Side-chain swaps in a minibinder against a DUF3145 domain-containing protein

The target is a DUF3145 domain-containing protein.

Target sequence: MHSAPRALCPHVEWAVAGVLGTRVNLDWIRQPAEPGTWRSEFSWQGQAGTASKLASALRGWQMLRFEVTAEPSATAEGERYSATPDLGIFHAVTGIHGDILIPEDRLRAALARAQREGADLQAEVARLLGKPWDDELEPFRYAGEGAPVRWLHQVV

Starting binder: SDALLAELIAAYREAENKDDLNEVTAVYIRIYDELEEDPDASPEDFEELYALYARMYRDILSR

Here is the predicted structure of the unmutated complex.
Amino acid sequence: MHSAPRALCPHVEWAVAGVLGTRVNLDWIRQPAEPGTWRSEFSWQGQAGTASKLASALRGWQMLRFEVTAEPSATAEGERYSATPDLGIFHAVTGIHGDILIPEDRLRAALARAQREGADLQAEVARLLGKPWDDELEPFRYAGEGAPVRWLHQVV
Amino acid sequence: SDALLAELIAAYREAENKDDLNEVTAVYIRIYDELEEDPDASPEDFEELYALYARMYRDILSR
């Protein structure tokens, strides 16, 4: 979770716990990129499709900024969900190295829109790669630099 | 405040589906923030507000 209002923190915890089937305590810290909001990082072990369920449980709160990722396994591809208030939800399948995989049909549709409708192909590809979401989330990822990243470096 | 609580109840009554949930949530956040600034607020006040919003949230999602 990159950004959540303080009022929603307990409800986010409850929603995550409902998906995982267990109690969770999220460590909430202030989000400097957006005063009055909080951030948390959490890792889980679960079945394939858990990332989709987590994203679905949180997407009803349109003011949230979050990312949910699932690592690839022998039986399932990796996944990424990114959500921002302005853009809504981004979903992609990811490979074993974390690379975004673009389905052939989506890439062909982007080419067709660029050719037929005069759409900007560079912008279409950037959107398929999640660049607009990355651009909006980048300040929130590094705003935790003083907390998660600096904290991890200090522990080591 | 009583005015914000009345606004919350009014937003809930007008809510018909998931798209209306954001208005209810926005009012809930405003009440929560006012309660945080209230020196007379007790832990019980927060628990009551939490429970009320959780019931409203579940009810709207079930429609």

All structures, and all judgments of whether a swap strengthens, weakens or preserves binding, are computed rather than measured.

Step 1. Y50H replaces a tyrosine in the binder's third helix that rests against target Pro10. Grafting it onto the parent, meaning the best design so far, leaves the predicted grip on the target about the same. His50 also lies against Pro10, which suggests that either ring can supply this contact. The starting design remains the parent.

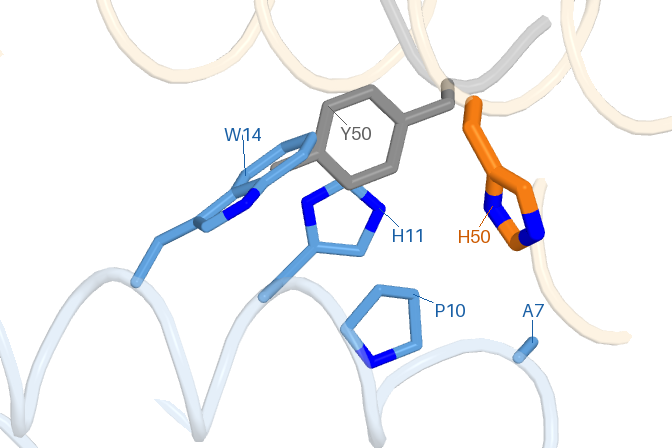
Y50H is shown near target Ala7, Pro10, His11 and Trp14, with the old side chain gray, the new one orange and the target residues blue. The close-ups each come from a single predicted structure, whose polar contacts are dashed; the text counts only contacts that most of the models share.

Step 2. Y50T exchanges the same tyrosine, with its contact to target Pro10, for a small, branched residue. Predicted affinity improves. Thr50 keeps Pro10 and also meets target Trp14, so a compact side chain probably fits this part of the target helix better than a ring does. The swap is carried forward.

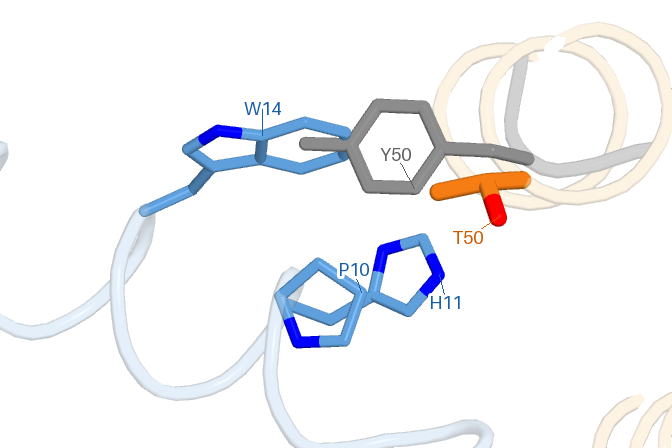
Y50T is shown with target Pro10, His11 and Trp14.

Step 3. I29V shortens a side chain in the binder's second helix that, in the parent, touches target Pro5, Leu8 and Met63. Given this swap, the variant is expected to roughly equal the parent in binding. Val29 retains Pro5 and Met63 and trades Leu8 for target Ala7, while binder Asn22 gains a hydrogen bond to the backbone of target Gln62. This nonpolar patch appears to accept either branched residue. The swap is not kept.

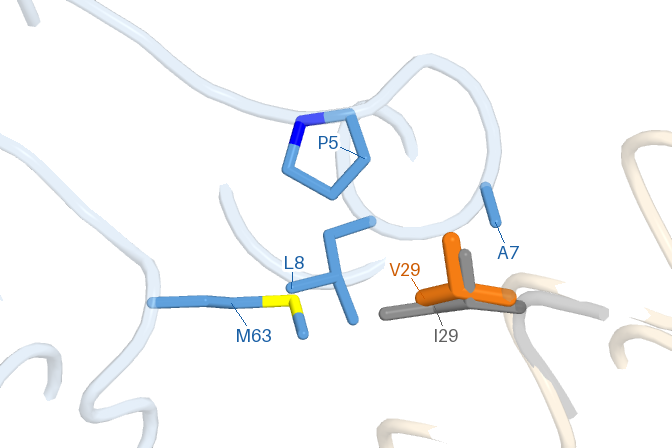
I29V is shown with target Pro5, Ala7, Leu8 and Met63.

Step 4. N22F and Y28P both alter the second helix. Binder Asn22 hydrogen-bonds to target Gln62, while binder Tyr28 lies against target Ala7, Leu8 and His11 and hydrogen-bonds to His11 and the Ala7 backbone. The mutant is predicted to bind far less avidly than the parent and is dropped. It cannot be placed reliably on the target, so its contacts are unknown. Both swaps remove hydrogen-bonding groups, and proline may also distort the helix, but their effects cannot be separated.

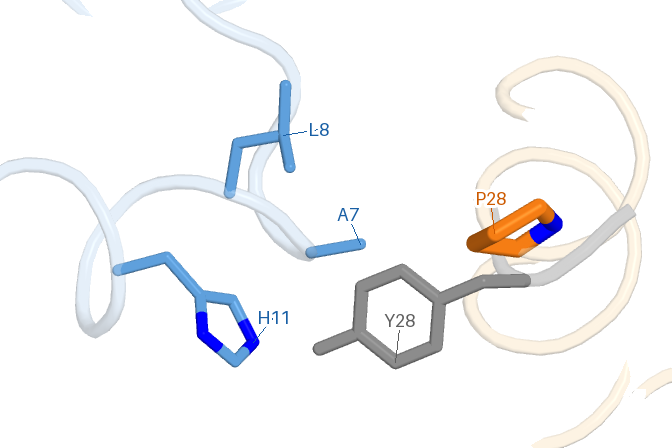
Y28P is superposed on the parent's pose beside target Ala7, Leu8 and His11.

Step 5. N22P, I29V, Y32K and Y53F are made together. Binder Asn22 bonds to target Gln62, Ile29 touches target Pro5, Leu8 and Met63, and Tyr32 lies against target Arg6 and Ala7. From the third helix, binder Tyr53 contacts target Leu8 and His11 and hydrogen-bonds to target Trp61. Relative to the parent, the set is predicted to strongly disfavor complex formation, and it is discarded. No dependable bound structure emerges. Because I29V alone is about neutral, the cost probably lies among the other swaps, which remove hydrogen-bonding groups and an aromatic ring.

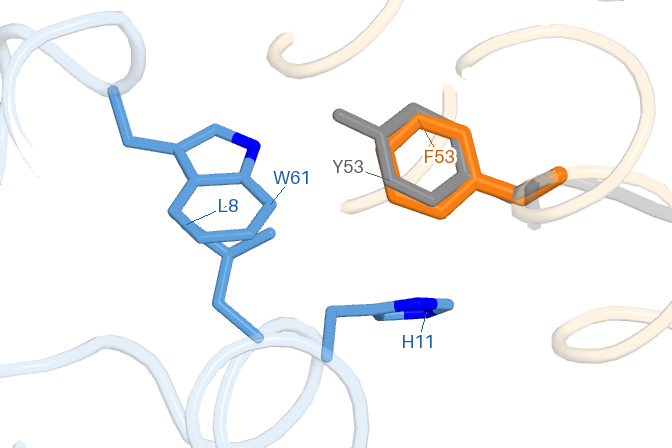
Y53F is superposed on the parent's pose beside target Leu8, His11 and Trp61.

Step 6. A6R, A26R, I29V and Y57F span all three binder helices. Ala6 and Ala26 have no persistent contact with the target, Ile29 touches target Pro5, Leu8 and Met63, and Tyr57 leans on target Trp61. The computed effect on binding is favorable, and all four swaps pass into the new parent. Binder Arg6 stays off the interface, Arg26 grazes Met63, Val29 meets target Pro5, Ala7 and Met63, and Phe57 remains against Trp61. That last contact apparently needs no hydroxyl. The contacts change too little to explain the gain, and no single swap can take the credit.

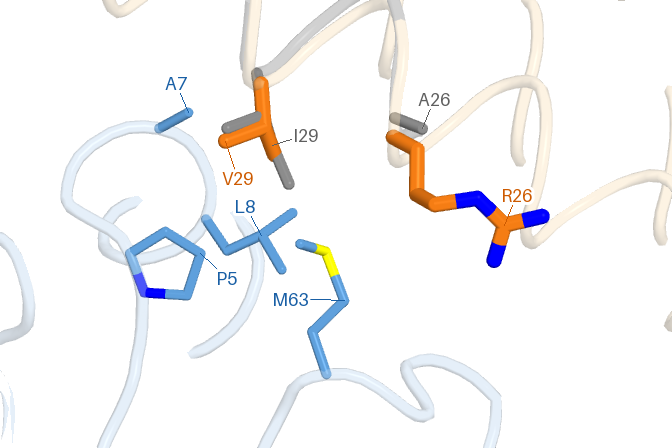
I29V and A26R are shown with target Pro5, Ala7, Leu8 and Met63.

Step 7. E16V replaces a glutamate in a binder loop that makes no lasting contact with the target. Introducing it into the parent leaves the modelled hold on the target essentially unchanged. Val16 does not engage the target either, which probably explains why losing the charge matters so little. The parent keeps Glu16.

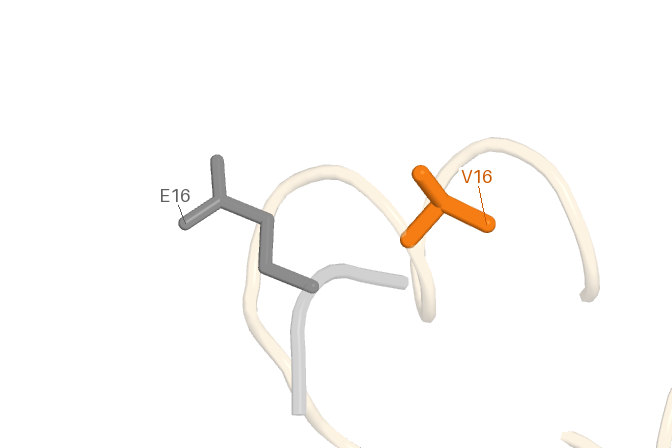
E16V is shown with no target residue near enough to draw.

Step 8. This step combines L21I, Y28F, E36Y and Y53F. In the binder's second helix, Leu21 brushes target Gly60 and Glu36 sits against target Arg6. Binder Tyr28 and Tyr53 both contact target Leu8 and His11, with the former hydrogen-bonded to target Ala7 and His11 and the latter to target Trp61. Predicted affinity worsens sharply, and the parent stands. The variant's position on the target is uncertain. Phenylalanine keeps each ring but lacks the hydroxyl, so lost hydrogen bonds are a plausible cause, although removing a negative charge beside Arg6 could also contribute.

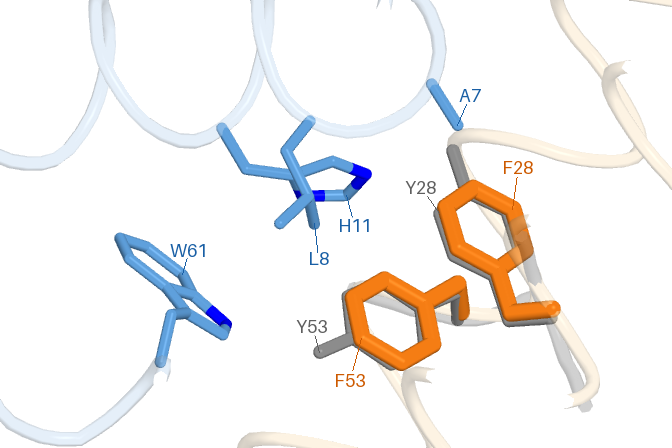
Y28F and Y53F are shown with target Ala7, Leu8, His11 and Trp61.

Step 9. T25I, Y28W, Y32I and E36R run along one face of the binder's second helix. Thr25 touches target Leu8 and Met63, Tyr28 bonds to target Ala7 and His11, and Tyr32 and Glu36 both meet target Arg6. With these swaps, the variant is expected to fall far short of the parent in binding, and it is set aside. Its modelled placement is too doubtful for contacts to be read. Tryptophan may be too bulky for the Tyr28 site, and binder Arg36 may repel target Arg6, but neither swap is tested alone.

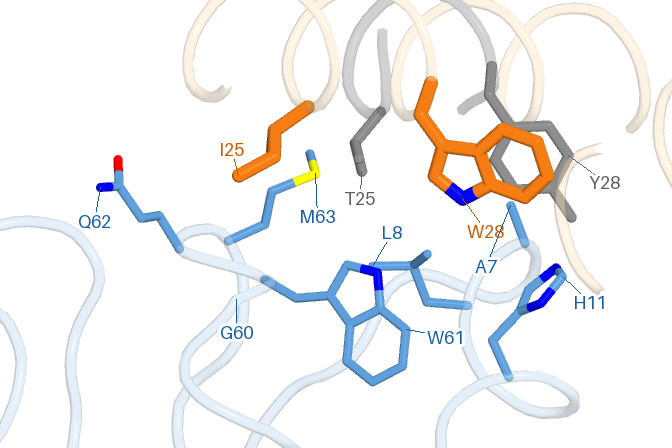
T25I and Y28W are superposed on the parent's pose near target Ala7, Leu8, His11 and Gly60 through Met63.

Step 10. Y32K, now on its own, puts lysine in place of the binder ring that lies against target Arg6 and Ala7. The mutant is predicted to bind much less avidly than the parent. Lys32 keeps Ala7 but loses Arg6. Elsewhere in the binder, Tyr28 loses its hydrogen bond to the Ala7 backbone, Val29 parts from target Met63, and Thr50 parts from target Pro10. A likely reading is that the ring gives Arg6 a flat surface to rest on, whereas a positive charge repels it and unsettles the wider interface. Tyr32 stays.

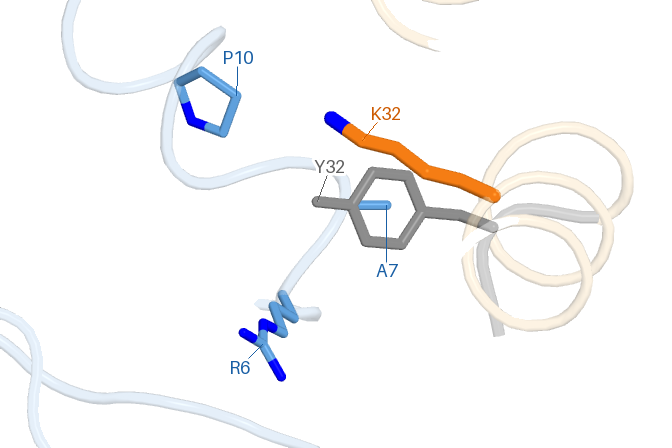
Y32K is shown with target Arg6, Ala7 and Pro10.

Step 11. L21I and T50I change binder Leu21, which skims target Gly60, and binder Thr50, which contacts target Pro10 and Trp14. Compared with the parent, the pair seems to leave modelled complex formation largely unaffected. Each isoleucine reproduces the contacts of the residue it replaces. Threonine and isoleucine both branch close to the backbone, so shape may matter more than the hydroxyl at position 50. The pair is not adopted.

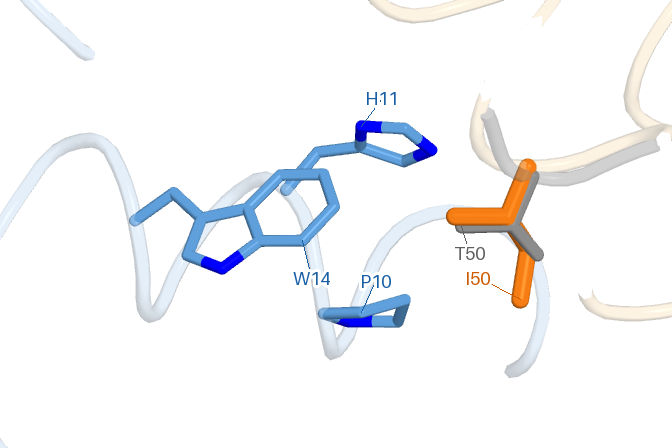
T50I is shown with target Pro10, His11 and Trp14.

Step 12. E7R is paired with T50I. Glu7, in the binder's first helix, has no regular target contact, and Thr50 lies against target Pro10 and Trp14. The predicted effect on binding is favorable, and the variant becomes the parent. Ile50 holds the same partners and Arg7 acquires none, so the contacts do not explain the gain. Since T50I brings no benefit alongside L21I, the charge reversal may contribute, perhaps through longer-range electrostatics, but E7R is not tested alone.

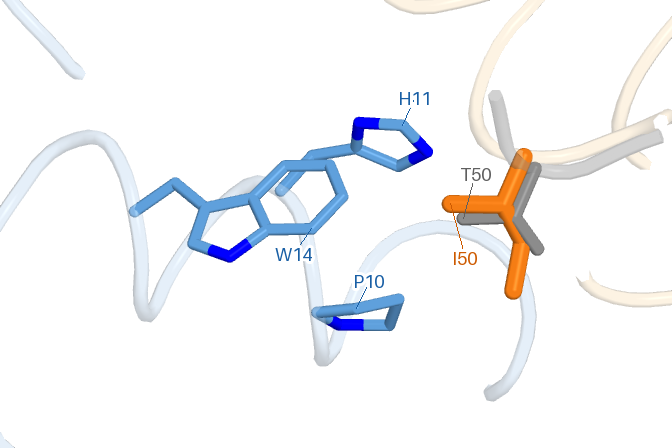
T50I is shown beside target Pro10, His11 and Trp14.

Step 13. L4Q places a polar side chain in the binder's first helix, where Leu4 makes no sustained contact with the target. Grafting it onto the parent loosens the predicted grip. Gln4 is also away from the interface, yet binder Phe57 loses a contact that it makes with target Gly60 in the parent. Leucine may help the binder's helices pack together and so position the third helix indirectly. Leu4 is retained.

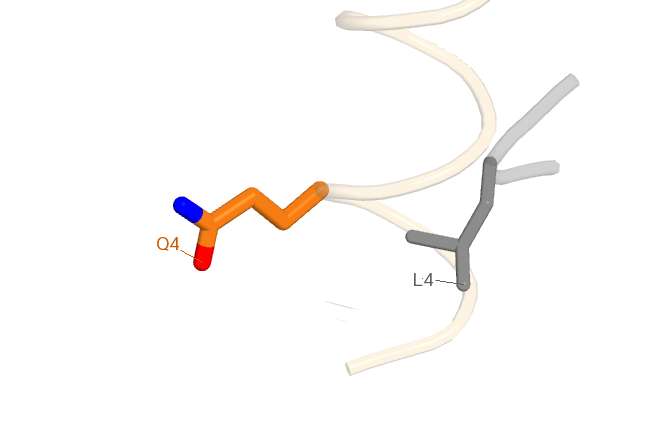
L4Q is shown with the parent superposed on the variant's pose and no target residue in range.

Step 14. I50D and Y53F alter the binder's third helix. Ile50 touches target Pro10 and Trp14, while Tyr53 touches target Leu8 and His11 and hydrogen-bonds to target Trp61. Computed affinity falls steeply, and neither swap is kept. Asp50 only grazes Pro10 and His11 and no longer reaches Trp14. Phe53 stays against Leu8 and His11 but lacks the bond to Trp61. Both a charge beside a nonpolar surface and the missing hydrogen bond could be costly, in unknown proportions.

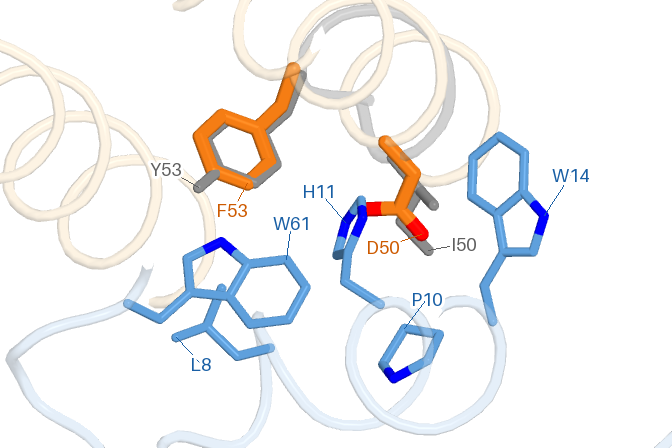
Y53F and I50D are shown with target Leu8, Pro10, His11, Trp14 and Trp61.

Step 15. L4Q is combined with E47R in the binder's third helix. Neither Leu4 nor Glu47 consistently touches the target. Given both swaps, the variant is expected to fall short of the parent in binding. The new residues also stay clear of the target, and binder Phe57 again loses target Gly60. The resemblance to step 13 suggests that L4Q is responsible and that E47R does not compensate. The parent is unchanged.

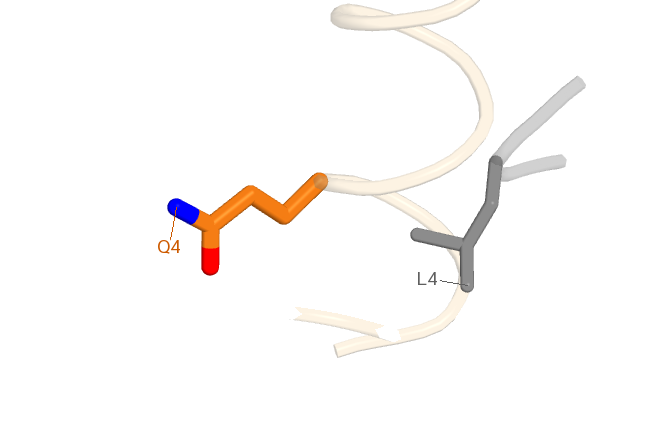
L4Q is shown with the parent overlaid on the variant's pose and no target residue close enough to draw.

Step 16. R26Y and I50K replace binder Arg26, in glancing contact with target Met63, and binder Ile50, which rests on target Pro10 and Trp14. The mutant is predicted to bind less avidly than the parent and is not carried forward. Tyr26 makes fuller contact with Met63, while Lys50 keeps Pro10 but loses Trp14. That loss may outweigh any benefit from the tyrosine, consistent with the other variants at position 50, though the two swaps are not separated.

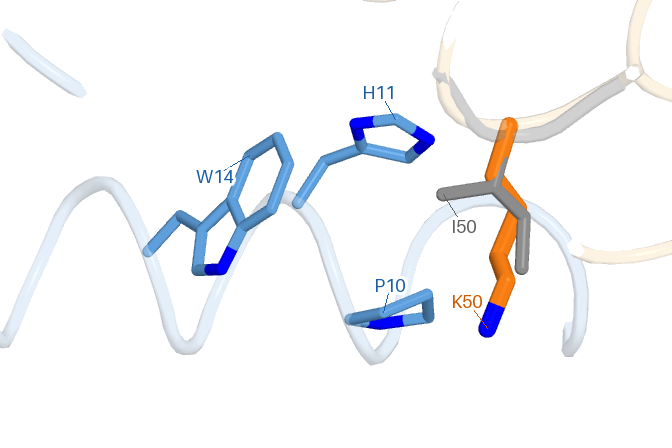
I50K is shown with target Pro10, His11 and Trp14.

The best design overall comes from step 12. It differs from the start by A6R, E7R, A26R, I29V, Y50I and Y57F, is predicted to bind far better, and has a confidently modelled interface.

Final binder: SDALLRRLIAAYREAENKDDLNEVTRVYVRIYDELEEDPDASPEDFEELIALYARMFRDILSR

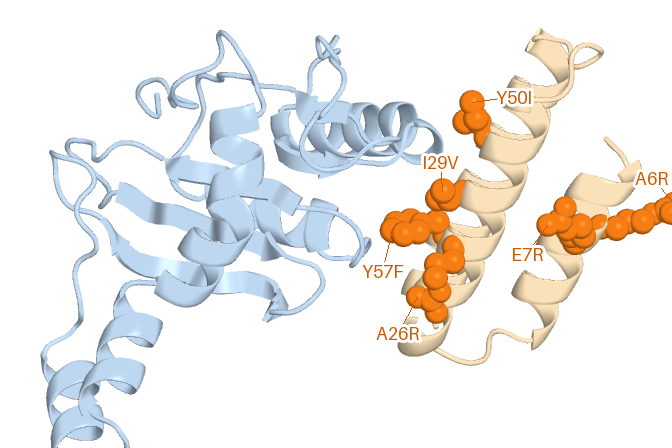
The whole final complex is shown with the target pale blue, the binder pale orange and the side chains that differ from the start as orange spheres.

The predictions favor a binder whose second and third helices cover the target from Pro5 to Trp14 and from Gly60 to Met63. They favor keeping binder Tyr28 for its hydrogen bonds to target His11 and the Ala7 backbone, Tyr53 for its bond to target Trp61, and Tyr32 for its ring against target Arg6 and Ala7. Only Tyr32 is tested alone, so the case for the other two rests on combined swaps. The same caution applies to polar Asn22 at target Gln62 and small Thr25 at target Leu8 and Met63.

Around these residues, the models favor valine or isoleucine at binder position 29, threonine or isoleucine at 50 to reach both target Pro10 and Trp14, and an aromatic ring at 57 against target Trp61. Arginines at binder positions 6, 7 and 26 accompany predicted gains, though their individual roles are unresolved. The predictions argue against lysine at 32 and against glutamine in place of Leu4, even though Leu4 lies outside the interface. On the evidence of combined swaps, they also disfavor a charge at 50, proline in the second helix, and loss of the hydroxyls of Tyr28 and Tyr53.